# Side-chain replacements in a nanobody designed against Vibrio flavodoxin

The target is flavodoxin from Vibrio: MIEIPRLVNEKNKWLSAQVDVEFPTAPSLKGKALYLASTGQSQYREIDWVPDDTHSDQALENCYLVDFHRLTVMFAVLQAEKYKTQADKDVIVEFFTQIMLSPPCQLYLGFDDGTPVAAGIITRNDSELLISDIVILPNQHYSDVDHFARVLIKKAGFSASEKIRCVIESD

The starting nanobody, numbered sequentially rather than by an antibody scheme, is: DVQLQASGGGSVQAGGSLRLSCVASQNIDDLLLVGWYRQVPGSQRERVALIVDSWKMYAGSVEGRFTISRDNAKNSIYLQMNNLKPEDSAVYYCRALLNRFYWGQGTQVTVSS

Predicted starting complex, target first:
């Protein structure tokens, strides 16, 4: 168990800023509040970066940076699967679809046969990497949180010689 | 603003079929998400099916029996409901996302045993 990483605050501030606009929708504000309340129960674990390429090419090849708005909608729908009621799912979708893609956070989707089945956020600075907001549905490529997190660490693209502190968020 | 006009509800015996239609006031290619939801009296609205681009997602209780589709030429979204069961009885709503969510008016589906 480690202290709450500094990057968690940066990621949550970055997300909160997406609805800090002149005329936000009421559901997007409710979604922000619901999301922030849920993150207060997360746990964080430091993970050793391993230069070993044991992950399959399929897992890496099917993992994509969210770089346009329709992919952001898919990301939002996956994030909503964490919530039980349709009312909660609706406000979460509206909140996450407000995201304007920008540093320091990158959204990723993992696909299985053209279907989005995994999602997560990479947040980084010069010395640290946070993998957070992982959602995984049943699929053939991504077995669990640790597996998908290691795929995302590879997508971040740092070398084995870099001294990057990697932290994974889990429930 | 997006206006959605749902139709096609009605009464049918168990095992029957119905097709719901929803016409959008603007080009459905511009809509980021389209879907069908339902509500039983005393319960919350629940998702039945949705489309995002080419991705379709169904509630487990309807998978294999219901099919969501879109027809860009007719500016319409459909829900084909086969092998209907009494528990499918509900008010069905179409829904779309552009800058926010928009709802159509409901259409009643009643399935008798």

All structures and effects on binding are computed predictions, not measurements.

(1) Replacing Asp53 with Trp in the binder's CDR2 loop is predicted to be an improvement. Asp53 forms a salt bridge with target Arg70, whereas Trp53 lies against that arginine and also reaches target Phe68 and Met74. Covering this largely nonpolar patch with an indole ring appears to be worth more than the charge pair. This candidate becomes the current lead.

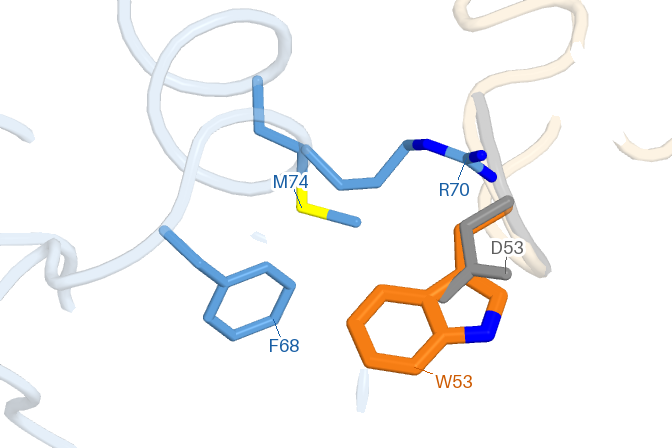
Asp53 to Trp beside target Phe68, Arg70 and Met74, with the old side chain gray, the new one orange and target residues blue. Only one of the repeated predictions is pictured each time, with dashes for its possible hydrogen bonds; only those that persist from model to model count as bonds in the text.

(2) Once Trp55 to Phe is made in CDR2, the predicted interaction with the target is severely undermined. In the current lead, Trp55 rests on target Met74, Val77 and Pro116, but the variant cannot be placed reliably on the target. The smaller ring probably covers too little of this hydrophobic surface, and Trp55 stays.

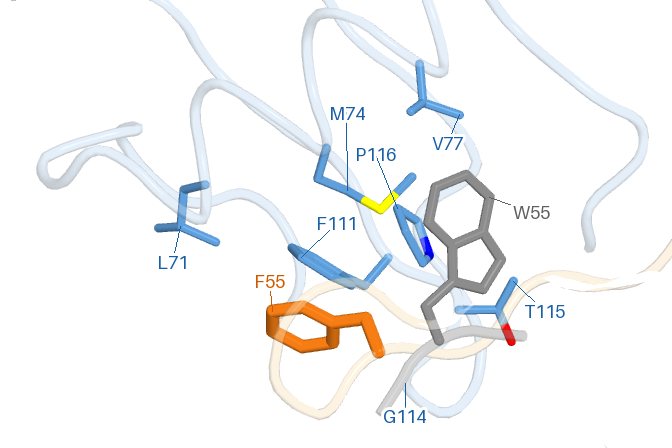
Trp55 to Phe, with target residues including Met74, Val77, Thr115 and Pro116.

(3) Versus the current lead, a candidate combining Trp53 to Asp and Lys56 to Ile in CDR2 is predicted to bind worse. Asp53 still touches target Arg70 but gives up Phe68 and Met74, while neither Lys nor Ile at binder position 56 makes a consistent contact. Given candidate 1, losing the indole is the probable cause, although an effect of Ile56 cannot be excluded. Neither replacement is kept.

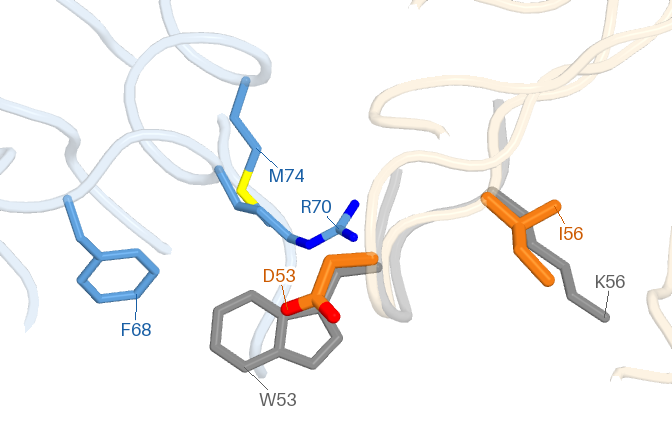
Trp53 to Asp and Lys56 to Ile, with target Phe68, Arg70 and Met74.

(4) Judged against the current lead, the variant with Leu31 to Asn and Leu32 to Pro in CDR1 has a far looser predicted hold on the target. Leu31 only grazes target Arg70, while Leu32 sits against His69, Arg70 and Val73 on a target helix. The variant has no dependable binding geometry and is dropped. Proline restricts the backbone and may distort the loop, but its effect cannot be separated from that of Asn31.

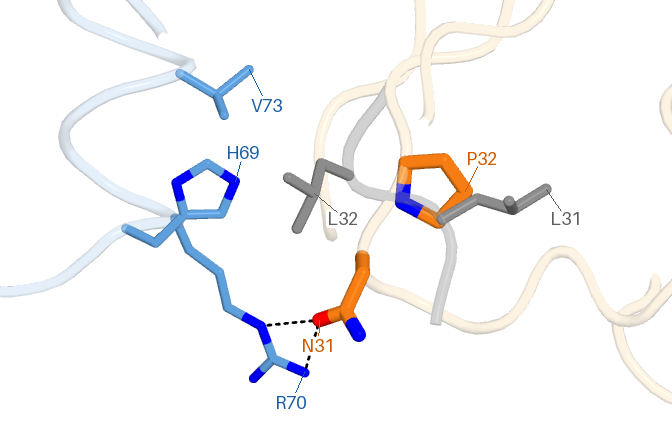
Leu31 to Asn and Leu32 to Pro, with target His69, Arg70 and Val73.

(5) The variant carrying Arg95 to Leu and Leu97 to Ile in CDR3 is expected to bind much less tightly than the current lead. Arg95 forms a salt bridge with target Asp90, and Leu97 lightly brushes target Val73 and Thr97. Leucine cannot supply that charge pair, which may explain the result, but the variant's placement is uncertain and Ile97 could also contribute. The current lead is unchanged.

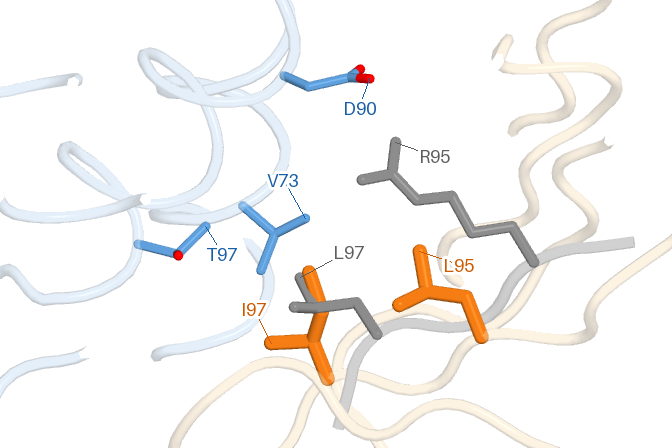
Arg95 to Leu and Leu97 to Ile, with target Val73, Asp90 and Thr97.

(6) Val52 to Ile in CDR2 is, by prediction, a large setback. Val52 nestles against target Val73 and Met74, and with isoleucine the model yields no trustworthy complex. Both side chains are hydrophobic and branched, differing by only a methylene group, so the site may simply lack room for more. Val52 is retained.

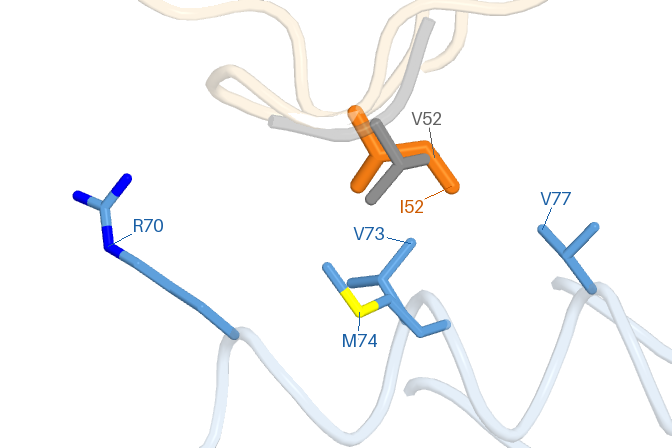
Val52 to Ile, with target Arg70, Val73, Met74 and Val77.

(7) Once Arg95 to Thr and Leu97 to Ser are made in CDR3, the computed interaction is greatly weakened. No reliable bound arrangement emerges, and the pair is discarded. Threonine is short and neutral, so it cannot reproduce the salt bridge to target Asp90, while serine removes nonpolar surface near target Val73 and Thr97. The loss of Arg95 is shared with candidate 5, but both candidates also alter position 97.

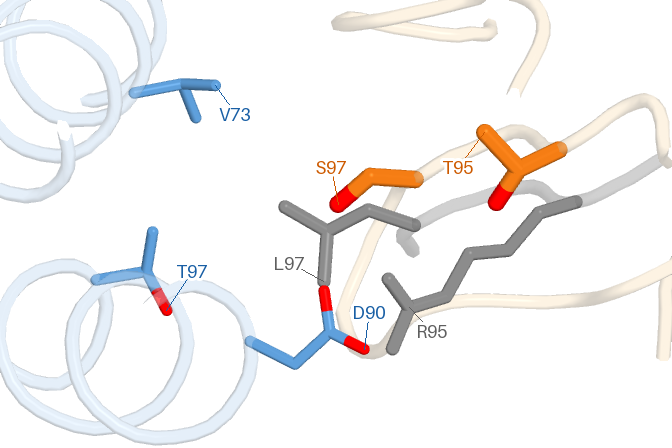
Arg95 to Thr and Leu97 to Ser, with target Val73, Asp90 and Thr97.

(8) Versus the current lead, Leu31 to Asp in CDR1 together with Arg95 to His in CDR3 is predicted to bind far worse. Aspartate might in principle pair with target Arg70, which Leu31 hardly reaches, but the modelled complex is too uncertain to show new contacts. Histidine, shorter than arginine and mostly uncharged, is probably a poorer partner for target Asp90. This again implicates the salt bridge without isolating it, and neither replacement is kept.

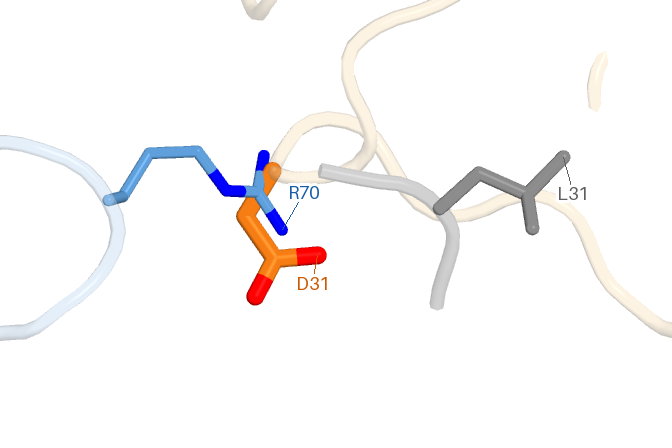
Leu31 to Asp near target Arg70, with the variant laid onto the earlier design's pose.

(9) Judged against the current lead, the Leu32 to Ile variant's modelled hold on the target is looser. Ile32 meets target His69, Arg70 and Val73 just as leucine does, so the local contacts do not explain the result. Elsewhere, binder Met57 loses contact with target Glu81. Branching nearer the backbone may shift CDR1 and the way the binder sits. The replacement is not adopted.

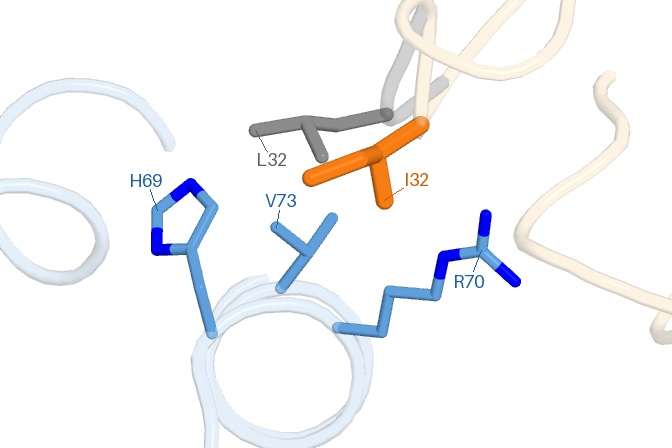
Leu32 to Ile, with target His69, Arg70 and Val73.

(10) The Val52 to Met variant is expected to bind much less tightly than the current lead. Valine's fit against target Val73 and Met74 gives way to a complex with no well-defined orientation. Methionine is flexible and unbranched yet fares as isoleucine does, which suggests that extra size is the difficulty. Val52 again stays.

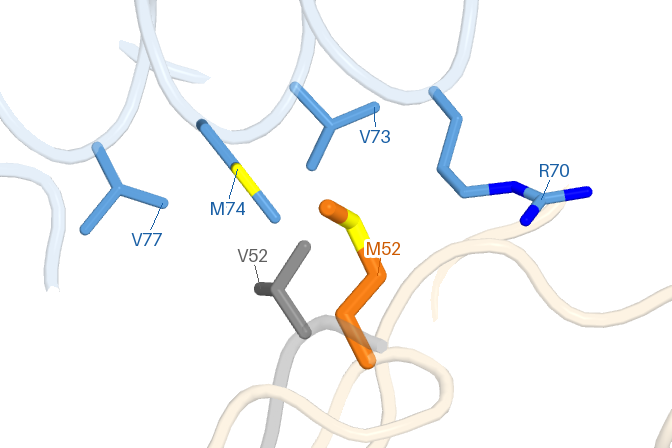
Val52 to Met, with target Arg70, Val73, Met74 and Val77.

(11) Arg100 to Thr in CDR3 is predicted to be an improvement. Despite its complementary charge, Arg100 makes only marginal contact with target Glu94, whereas Thr100 forms a hydrogen bond with it. A short side chain with a well-placed hydroxyl may serve better than a long, mobile one that never settles into a salt bridge. This candidate becomes the current lead.

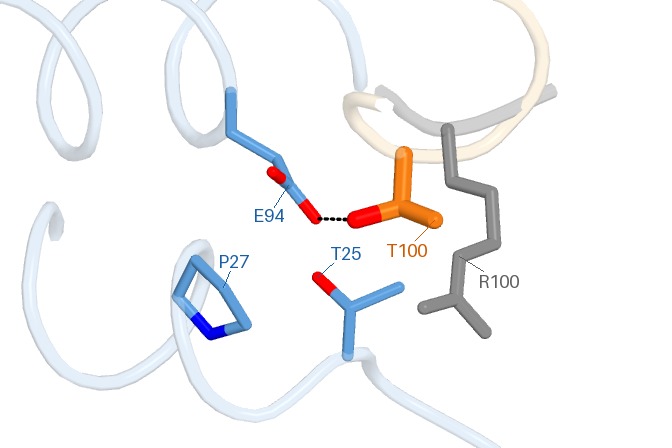
Arg100 to Thr, with target Thr25, Pro27 and Glu94.

(12) Once Leu32 to Asp is made in CDR1, the predicted interaction with the target is strengthened. Asp32 keeps leucine's contacts with target His69 and Val73 and adds a hydrogen bond to His69. In CDR3, binder Asn99 also gains a hydrogen bond to target Gln98. Unlike isoleucine, aspartate branches at the same carbon as leucine, so it plausibly preserves the fit while giving the histidine a polar partner. Asp32 joins the current lead.

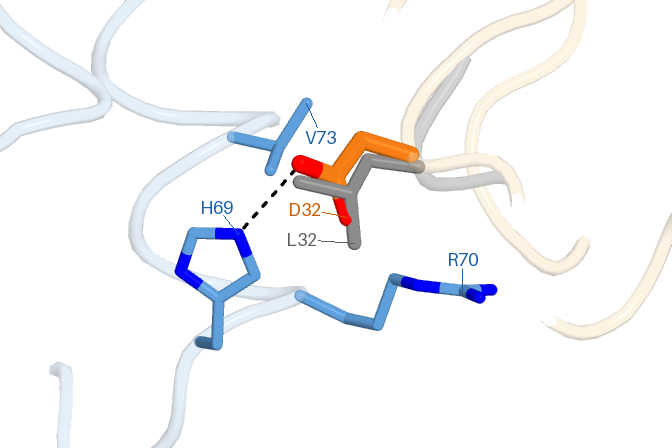
Leu32 to Asp, with target His69, Arg70 and Val73.

(13) Versus the current lead, Leu50 to Ile in CDR2 combined with Asn99 to Tyr in CDR3 is predicted to bind better. Ile50 settles against target Val77, which Leu50 only skims. Tyr99 exchanges asparagine's hydrogen bond to target Gln98 for one involving the backbone, lies against target Thr25 and Gln98, and hydrogen bonds to the backbone of target Phe23. Binder Trp53 additionally reaches target Leu71. Closer packing on the helix and tyrosine's reach to a neighboring loop may both help, and their contributions cannot be separated. Both replacements are carried forward.

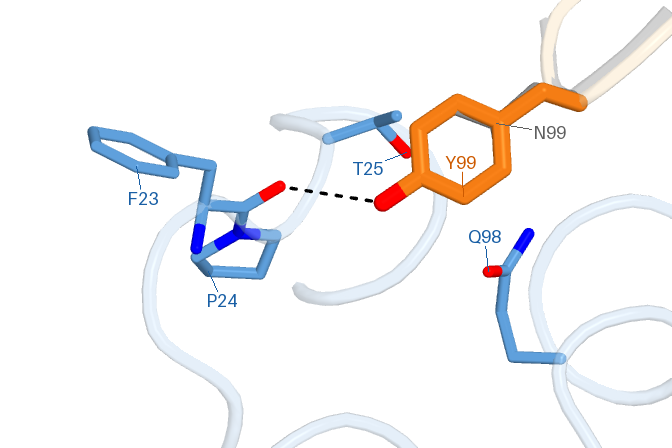
Asn99 to Tyr, with target Phe23, Pro24, Thr25 and Gln98.

(14) Trp55 to Phe, now made in the updated lead, is predicted to be a large setback. Trp55 here spans target Met74, Val77, Leu78 and Pro116. Phe55 keeps Met74 and Pro116 and picks up Thr115, but no longer meets Val77 or Leu78. Elsewhere, binder Asp32 gains packing against target His69, and binder Met57 parts from target Glu81. The smaller ring seems unable to cover the helix and the adjacent strand together, consistent with candidate 2, and Trp55 stays.

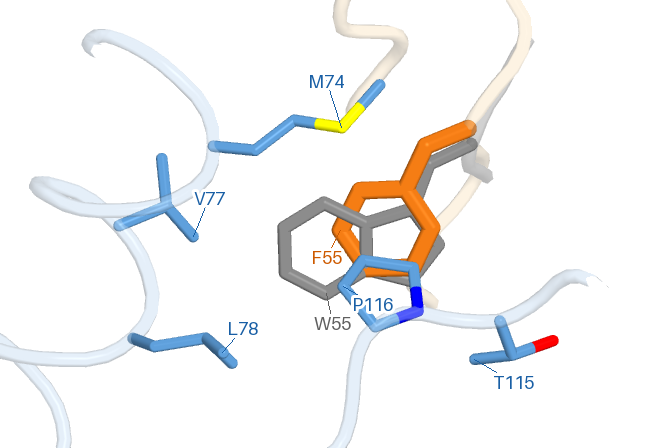
Trp55 to Phe, with target Met74, Val77, Leu78, Thr115 and Pro116.

(15) Judged against the current lead, the Trp55 to Met variant's computed hold on the target is far looser. Met55 retains the contacts with target Met74, Val77 and Pro116 and loses only Leu78, a modest change for so large an effect. A thin, flexible chain can probably touch the same residues without burying as much surface as a broad, rigid indole. The replacement is rejected.

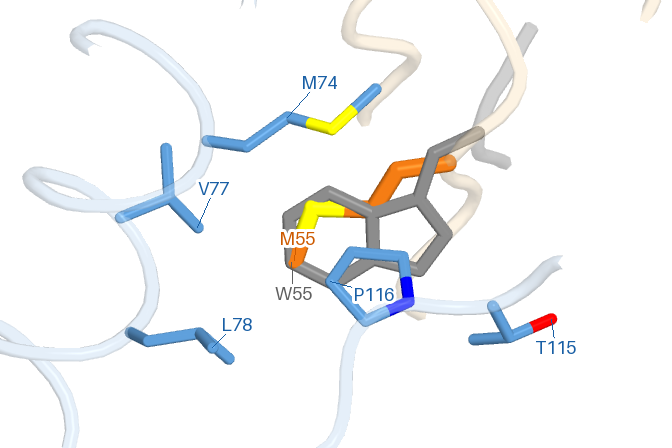
Trp55 to Met, with target Met74, Val77, Leu78, Thr115 and Pro116.

(16) The Ile50 to Phe variant is expected to bind less tightly than the current lead. Phe50 still contacts target Val77, but binder Val52 loses target Met74 and binder Met57 loses target Glu81. The binder's framework Arg70 also moves away from the target's Arg70, easing a possible repulsion, though evidently without net benefit. The bulkier ring may push neighboring parts of the binder off the helix, and Ile50 is retained.

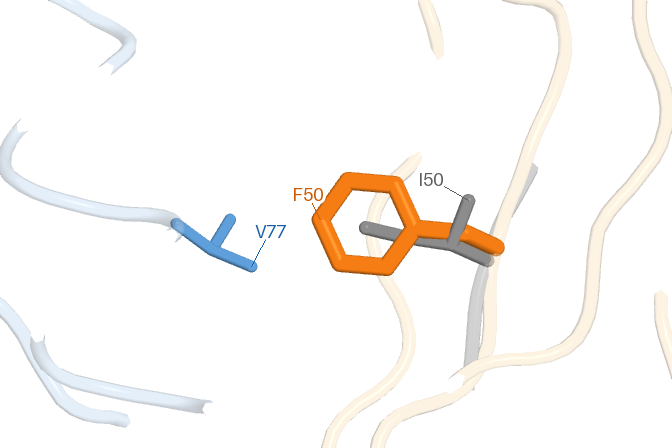
Ile50 to Phe, with target Val77.

The best design overall is candidate 13, which is predicted to bind far better than the starting nanobody and has a confidently modelled interface. It carries Leu32 to Asp, Leu50 to Ile, Asp53 to Trp, Asn99 to Tyr and Arg100 to Thr.

Its sequence is: DVQLQASGGGSVQAGGSLRLSCVASQNIDDLDLVGWYRQVPGSQRERVAIIVWSWKMYAGSVEGRFTISRDNAKNSIYLQMNNLKPEDSAVYYCRALLYTFYWGQGTQVTVSS

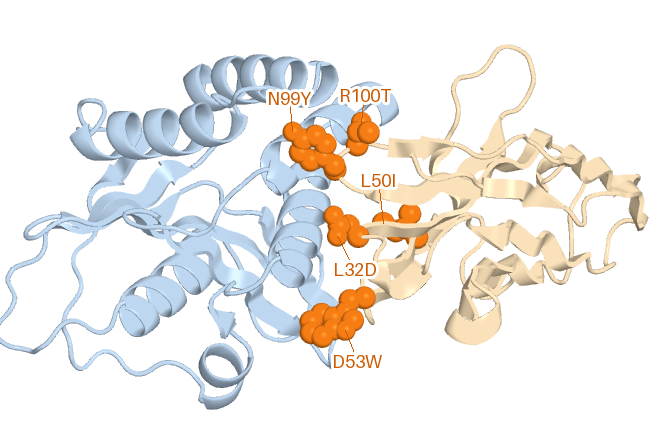
The whole final complex, with the target pale blue, the binder pale orange and side chains that differ from the start as orange spheres.

The predictions favor a binder whose CDR2 covers the target's hydrophobic surface around Val73, Met74 and Val77 with side chains of closely matched size. Tryptophan suits binder position 53, where it extends to target Phe68 and Leu71, and position 55, where it extends to target Leu78 and Pro116. Binder position 52 favors the compact valine, and position 50 an aliphatic residue such as isoleucine.

Around this core, the favored binder residues are polar and well placed: Asp32 for target His69, Thr100 for target Glu94 and, on the evidence of paired replacements only, Arg95 for target Asp90 and Tyr99 for target Phe23, Thr25 and Gln98. The binder's framework Arg47 also forms a salt bridge with target Glu81, though its importance is untested. The predictions argue against shrinking Trp55, enlarging Val52, placing phenylalanine at position 50 or isoleucine at position 32, and combinations that remove Arg95 or Trp53 or put proline at position 32.